Scientist: The target is a minor tail protein from an unclassified Caudoviricetes phage, possibly just one domain of it. The site lies mostly on β-strands and nearby loops, and the binder is a 63-residue helical minibinder.

Target: MAGLTYEEARDYILDKFKAAWDAPAVATLMNQNGYGNASPKVEYQNIKQDKNPLSEGNKPWARAVVRHATGEQRSMGQPGNRIFTRRGVVTIQIFVPVGKQGLVLADRLGKVAADAFEGEETSTGNVWFRNTTYREVGVDGNWFQVNALAEFEYDAVK

Starting binder: MSYEEALRIVKELRKNYPEFKEVVEEFFGGYEFKSDEELVRYVLENGLLEEFLAFFRIELESQ

Computed backbone of the complex, before any changes:
């Protein structure tokens, strides 16, 4: 019976986002908007989750965070073989400089992020995503912000 | 959602759920807010209100 550790699930979820985010089409989109031929920099899952977002002057960037909710044991088993269901959310905050076409770029980046989790399960079936969406948060100072949000669930073994 | 509306929701969550403090701590990686007002300002300023509420709902469903 296969299950995931916390770290394995976190890494899988972030790698799924990274694969979509680092696709050539995203770099092309950035280049078309004058920001160079590279995907926006991403602040992944760091220990400082405060108000100090990664900022590199006047360039788009994002923050990707996996947050686990409390798990529940779903089945009985021997120590080391018990299955727990863990749930949580993955949040991609996307920041684009204000300007004439910043919101359009932010929306397109938001769709890329949300689509990374929408409509596809792992080939192993170990992590499930649902209620995936993105939404405009609004303008705050010099940034348009769009968030992508997905709820996830996986079976864990302790 | 306005600051006043968000604060009302957060205060209701605190009132109705003994786990409120633990859920907040889990969502923010151990950061402790001095007040509900500080929490609400933070989530609104960082655009995380809906994400926080979704996470809180999942925690409640996982009881």
């Amino acid at each position: 019976m296969a299950g995931l550790t916390y770290e394995e699930a976190r890494d899988y979820i972030l790698d799924k986002f990274k694969a979509a985010w680092d696709a050539p089409a995203v770099a092309t989109l950035m280049n078309q908007n004058g920001y160079g031929n590279a995907s926006p920099k991403v602040e992944y899952q760091n220990i400082k989750q405060d108000k100090n977002p990664l900022s590199e002057g006047n360039k788009p960037w994002a923050r990707a965070v996996v947050r686990h909710a409390t798990g529940e044991q779903r089945s009985m088993g021997q120590p080391g073989n018990r299955i727990f269901t863990r749930r949580g959310v993955v949040t991609i905050q996307i920041f684009v400089p204000v300007g004439k076409q910043g919101l359009v770029l932010a929306d397109r980046l938001g769709k890329v992020a949300a689509d990374a989790f929408e409509g596809e399960e792992t080939s192993t079936g170990n992590v499930w995503f649902r209620n995936t969406t993105y939404r405009e948060v609004g303008v705050d100072g010099n940034w348009f912000q769009v968030n992508a949000l997905a709820e996830f669930e996986y079976d864990a073994v302790k | 959602m306005s600051y006043e509306e968000a604060l009302r929701i957060v205060k209701e969550l605190r009132k109705n759920y003994p786990e409120f403090k633990e859920v907040v701590e889990e969502f923010f990686g151990g950061y402790e807010f001095k007040s509900d007002e500080e929490l609400v300002r933070y989530v609104l300023e960082n655009g995380l209100l809906e994400e926080f509420l979704a996470f809180f709902r999942i925690e409640l469903e996982s009881q």

Colleague: All the structures and binding outcomes here come from computation, and none from measurement.

Scientist: What do the binder mutations I58V and S62Q do?

Colleague: The candidate ranks far worse than the start, with no reliable pose. In helix 4, I58 originally rests against target R87 and E151, while S62 only grazes the target. Both changes are modest, and the contacts don't explain such a drop.

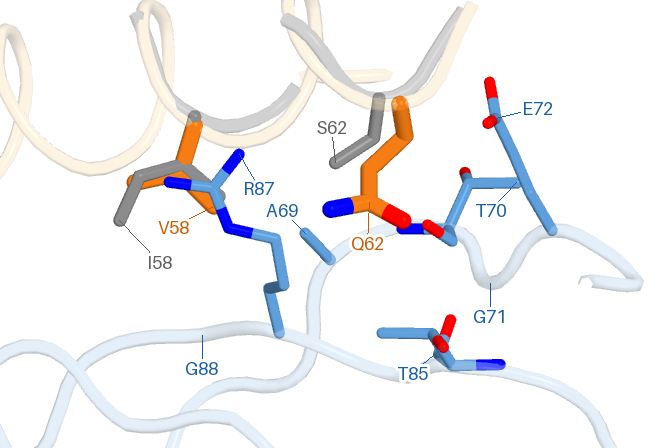
I58V and S62Q overlaid on the earlier pose near target E72 and R87, with old side chains gray, new ones orange and target residues blue. Throughout, dashed lines are the polar contacts of just the one model drawn; the description keeps to bonds found in a majority of the models.

Scientist: What about L44K, L48R and E51T?

Colleague: They are expected to hurt greatly, leaving the pose uncertain. L44 has no stable contact, but L48 lies against target Q93, and E51 lies across target T91, N147 and L149, hydrogen-bonding to N147. Threonine may be too short to do the same.

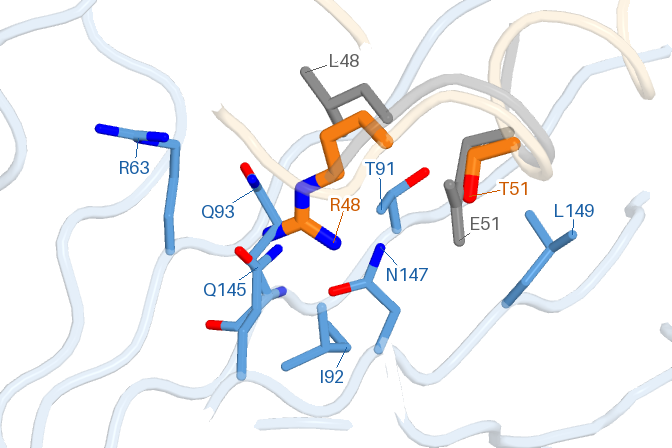
L48R and E51T overlaid on the earlier pose near target T91, Q93 and N147.

Scientist: And Y42D with E51V?

Colleague: This is a far poorer predicted binder, without a dependable pose. Y42, in helix 3, only brushes target Q49 and D50. Valine cannot form E51's side-chain hydrogen bond, a plausible cost.

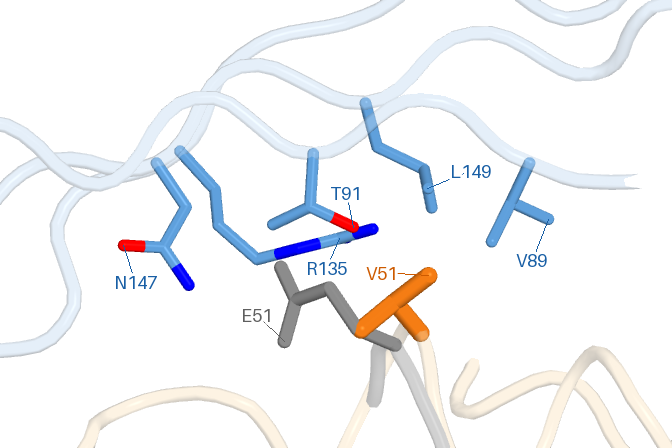
E51V overlaid on the earlier pose near target T91, N147 and L149.

Scientist: How do E59I and E61G fare, near the end of helix 4?

Colleague: The pair is inferior by the score. I59 still touches target A69 but lacks E59's hydrogen bonds to target T70. Glycine removes E61's salt bridge to target R87 and generally destabilizes helices.

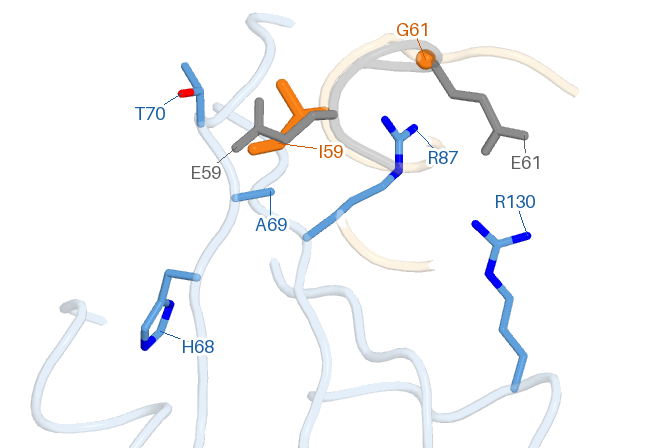
E59I and E61G near target A69, T70 and R87.

Scientist: And E59K with E61S?

Colleague: That also ranks worse. K59 hydrogen-bonds to the backbone of target A69 instead of T70, and S61 merely skims target E72. Both candidates sacrifice the salt bridge to target R87, which may be their shared weakness.

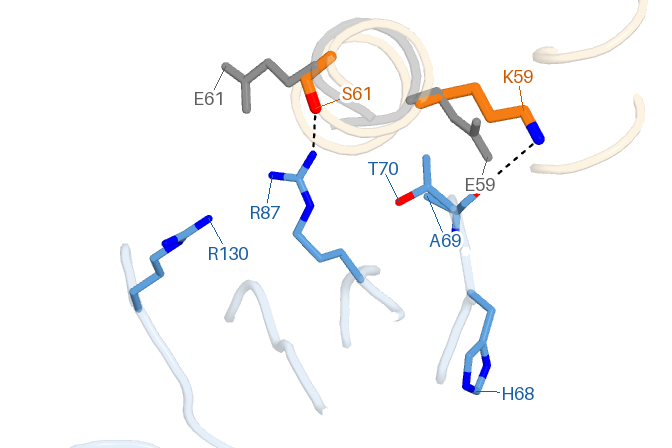
E59K and E61S near target A69, T70 and R87.

Scientist: What happens with E45N and E59Y?

Colleague: The candidate ranks better and becomes the best design so far. In helix 3, N45 gives up a salt bridge to target K51 and just grazes target D140. Y59 lies against target A69 and T70 without the old hydrogen bonds, so those appear dispensable. Its broad ring may suit this loop, though neither mutation is tested alone.

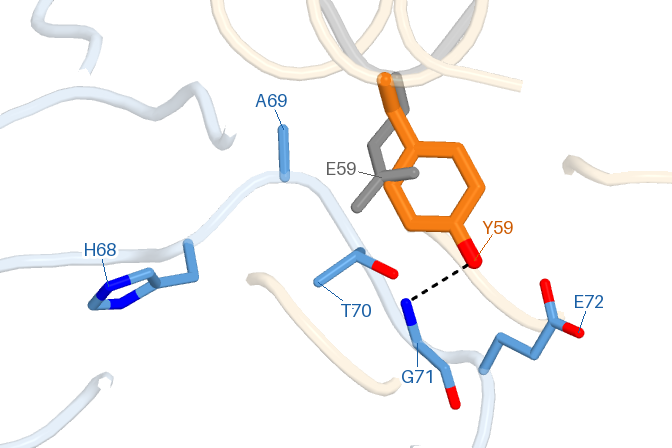
E59Y near target A69 and T70.

Scientist: Building on that, E22D and I58Y?

Colleague: These are expected to hurt badly, and no pose is trustworthy. E22, in helix 2, has no lasting contact here. I58 nestles against target R87, G88 and E151, where tyrosine may be too bulky.

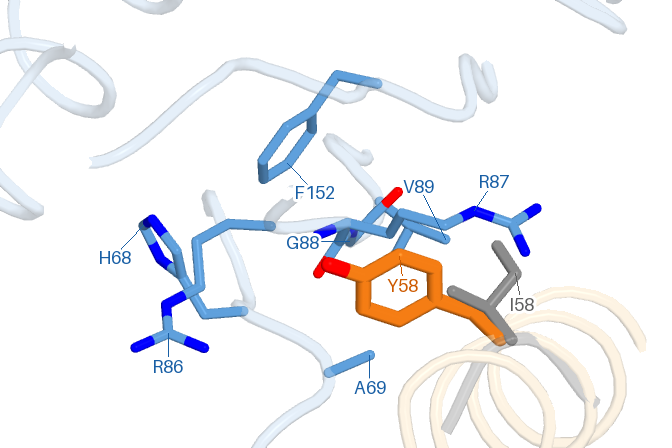
I58Y overlaid on the earlier pose near target R87 and G88.

Scientist: What about F28I, G29E and G47Y?

Colleague: By the score this is far inferior, with an unresolved pose. F28 and G29 hardly reach the target, but loop residue G47 makes backbone hydrogen bonds to target R135 and N147. A large side chain could obstruct that close approach.

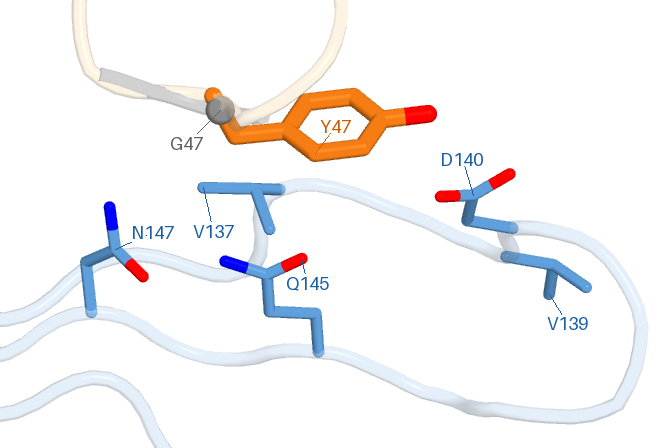
G47Y near target V137, Q145 and N147.

Scientist: And Y42K with I58V?

Colleague: This is a better predicted binder, and both mutations carry forward. K42 keeps the hydrogen bond to target K48's backbone but releases target Q49, which binder F28 now contacts. V58 retains isoleucine's contacts. I58V also appears in the first candidate, so its effect evidently depends on, or is outweighed by, the accompanying changes.

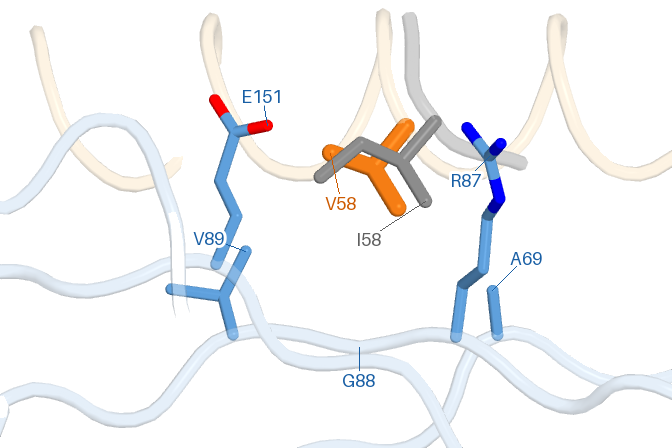
I58V near target R87, G88 and E151.

Scientist: What do L48E and R57K do?

Colleague: They rank worse than the best design so far. K57 preserves the salt bridge to target E151, and E48 gains one to target R67. However, binder residues 28, 46 and 48 lose target Q49, and K42 loses its hydrogen bond. The new charge pair may not repay those losses.

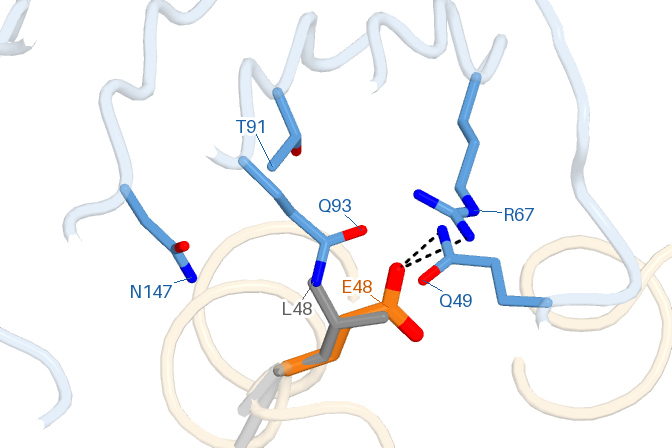
L48E near target Q49, R67 and Q93.

Scientist: How about K15E, V43L and L49V?

Colleague: Together they are expected to help, and all three are kept. Positions 15 and 43 make no sustained target contact before or after, and 49 only brushes target R135 either way. The contacts don't account for the gain.

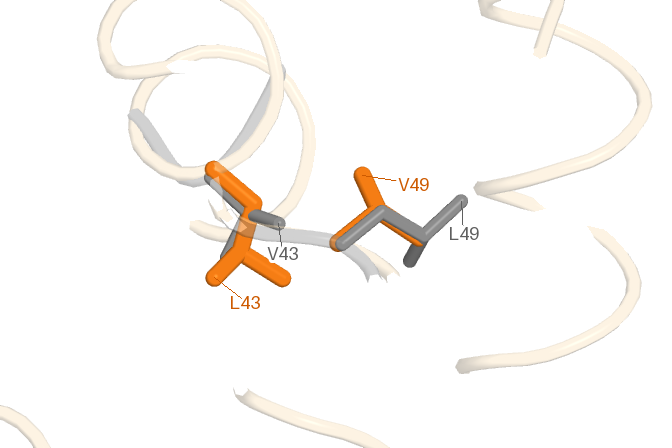
V43L and L49V, with no target residue close enough to be drawn.

Scientist: And G47V, L48D and Y59W?

Colleague: That makes a much poorer predicted binder, with no convincing pose. Valine may crowd G47's backbone bond to target N147, and aspartate puts charge where L48 meets target Q49 and Q93. Tryptophan also enlarges the ring beside target A69, so the cause is unclear.

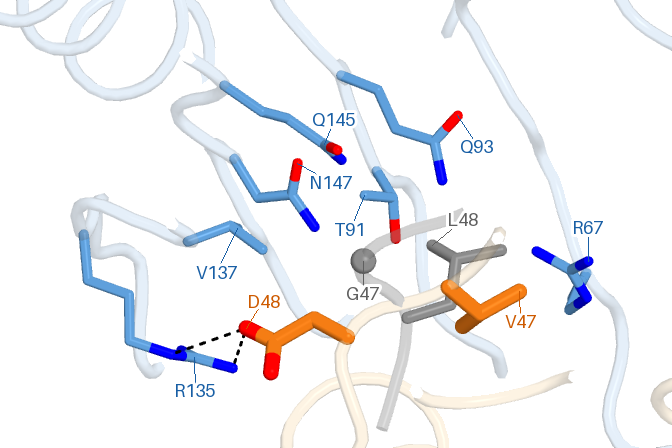
G47V and L48D near target Q93, Q145 and N147.

Scientist: What about F28E, L48Y and V58W?

Colleague: The candidate ranks far worse and lacks a reliable pose. F28 and L48 both lean on target Q49, and both change character. Tryptophan, like tyrosine, may overfill the space at 58.

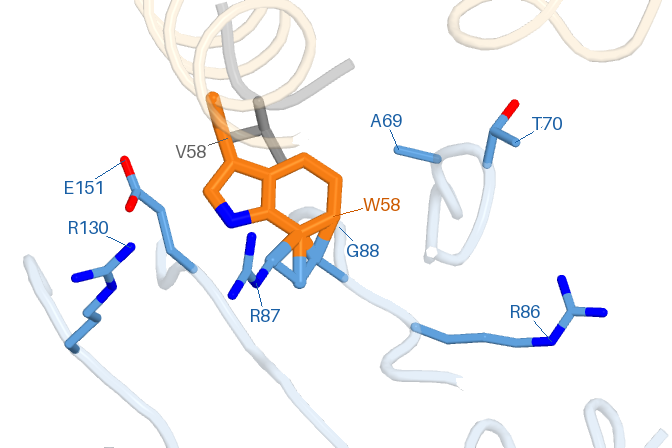
V58W near target A69, R87, G88 and E151.

Scientist: And F28Y with L48R?

Colleague: Those are expected to hurt severely, again leaving the pose in doubt. Both alter the packing on target Q49. Arginine would bring positive charge near target R67, possibly causing repulsion, though the added hydroxyl at 28 could matter too.

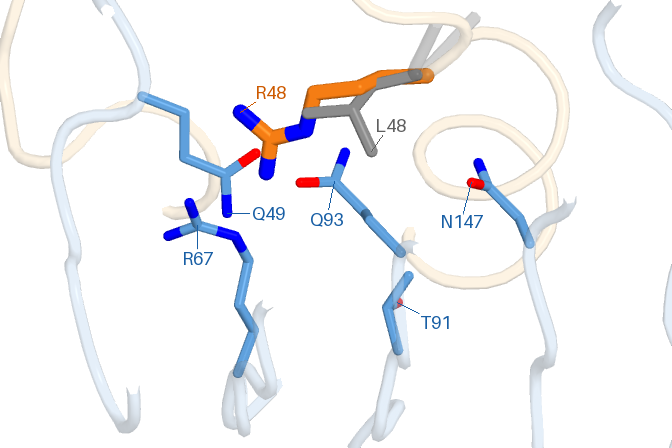
L48R near target Q49, R67 and Q93.

Scientist: How do F28L, F55Y and V58K fare?

Colleague: They are far inferior by the score, with no settled pose. F55 fits against target R67, H68, A69 and V89, where a hydroxyl may lack room. Lysine at 58 would approach positively charged target R87, and leucine removes the ring on target Q49. Any could contribute.

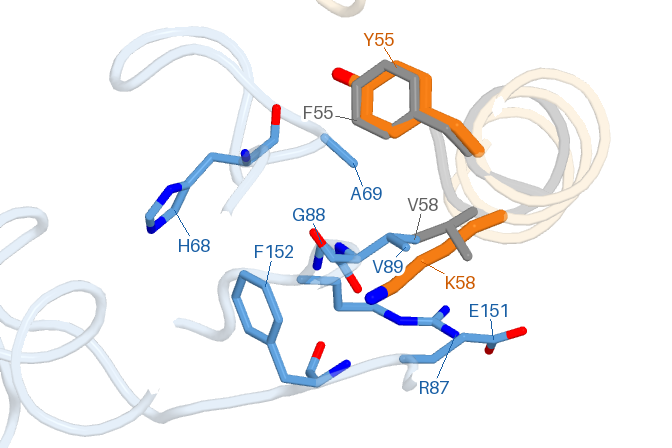
F55Y and V58K overlaid on the earlier pose near target A69, R87 and V89.

Scientist: What about K42H and E51D?

Colleague: This candidate is a poorer predicted binder. H42 loses the hydrogen bond to target K48, and binder F28 leaves target Q49. D51 keeps the salt bridge to target R135 and the hydrogen bond to N147, and adds one to T91, but now packs only on L149. Glutamate's extra length may matter.

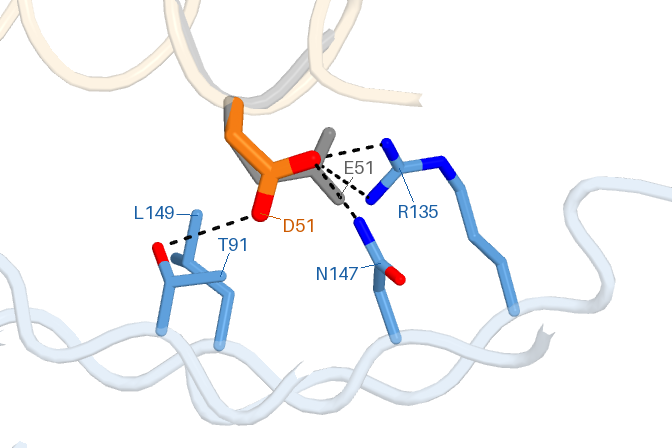
E51D near target T91, R135, N147 and L149.

Scientist: Which design is best overall?

Colleague: The one carrying K15E, Y42K, V43L, E45N, L49V, I58V and E59Y. It ranks far better than the start, and its interface is predicted with confidence.

Final binder: MSYEEALRIVKELRENYPEFKEVVEEFFGGYEFKSDEELVRKLLNNGLVEEFLAFFRVYLESQ

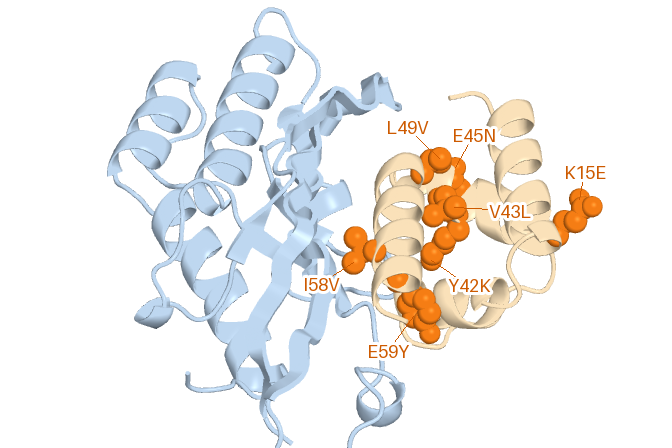
The final complex, with the target pale blue, the binder pale orange and side chains that differ from the start as orange spheres.

Scientist: So what does this target want from a binder?

Colleague: The predictions favor a close fit against its strands. Binder F27 bonds through backbone to target R67, N46 to target Q93 and Q145, and G47 to target N147. Glutamate at 51 combines packing, a hydrogen bond and a salt bridge. Hydrophobic F28 and L48 cover target Q49, F55 meets target A69 and V89, and a compact aliphatic residue suits 58. Tyrosine works at 59, as does lysine at 42. Binder E22, R57 and E61 pair with target R74, E151 and R87, respectively.

Since mutations always come in groups, the cautions are inferences. The predictions argue against a side chain at 47, charge or a ring at 48, a shorter residue at 51, anything large at 58, and losing the acid at 61.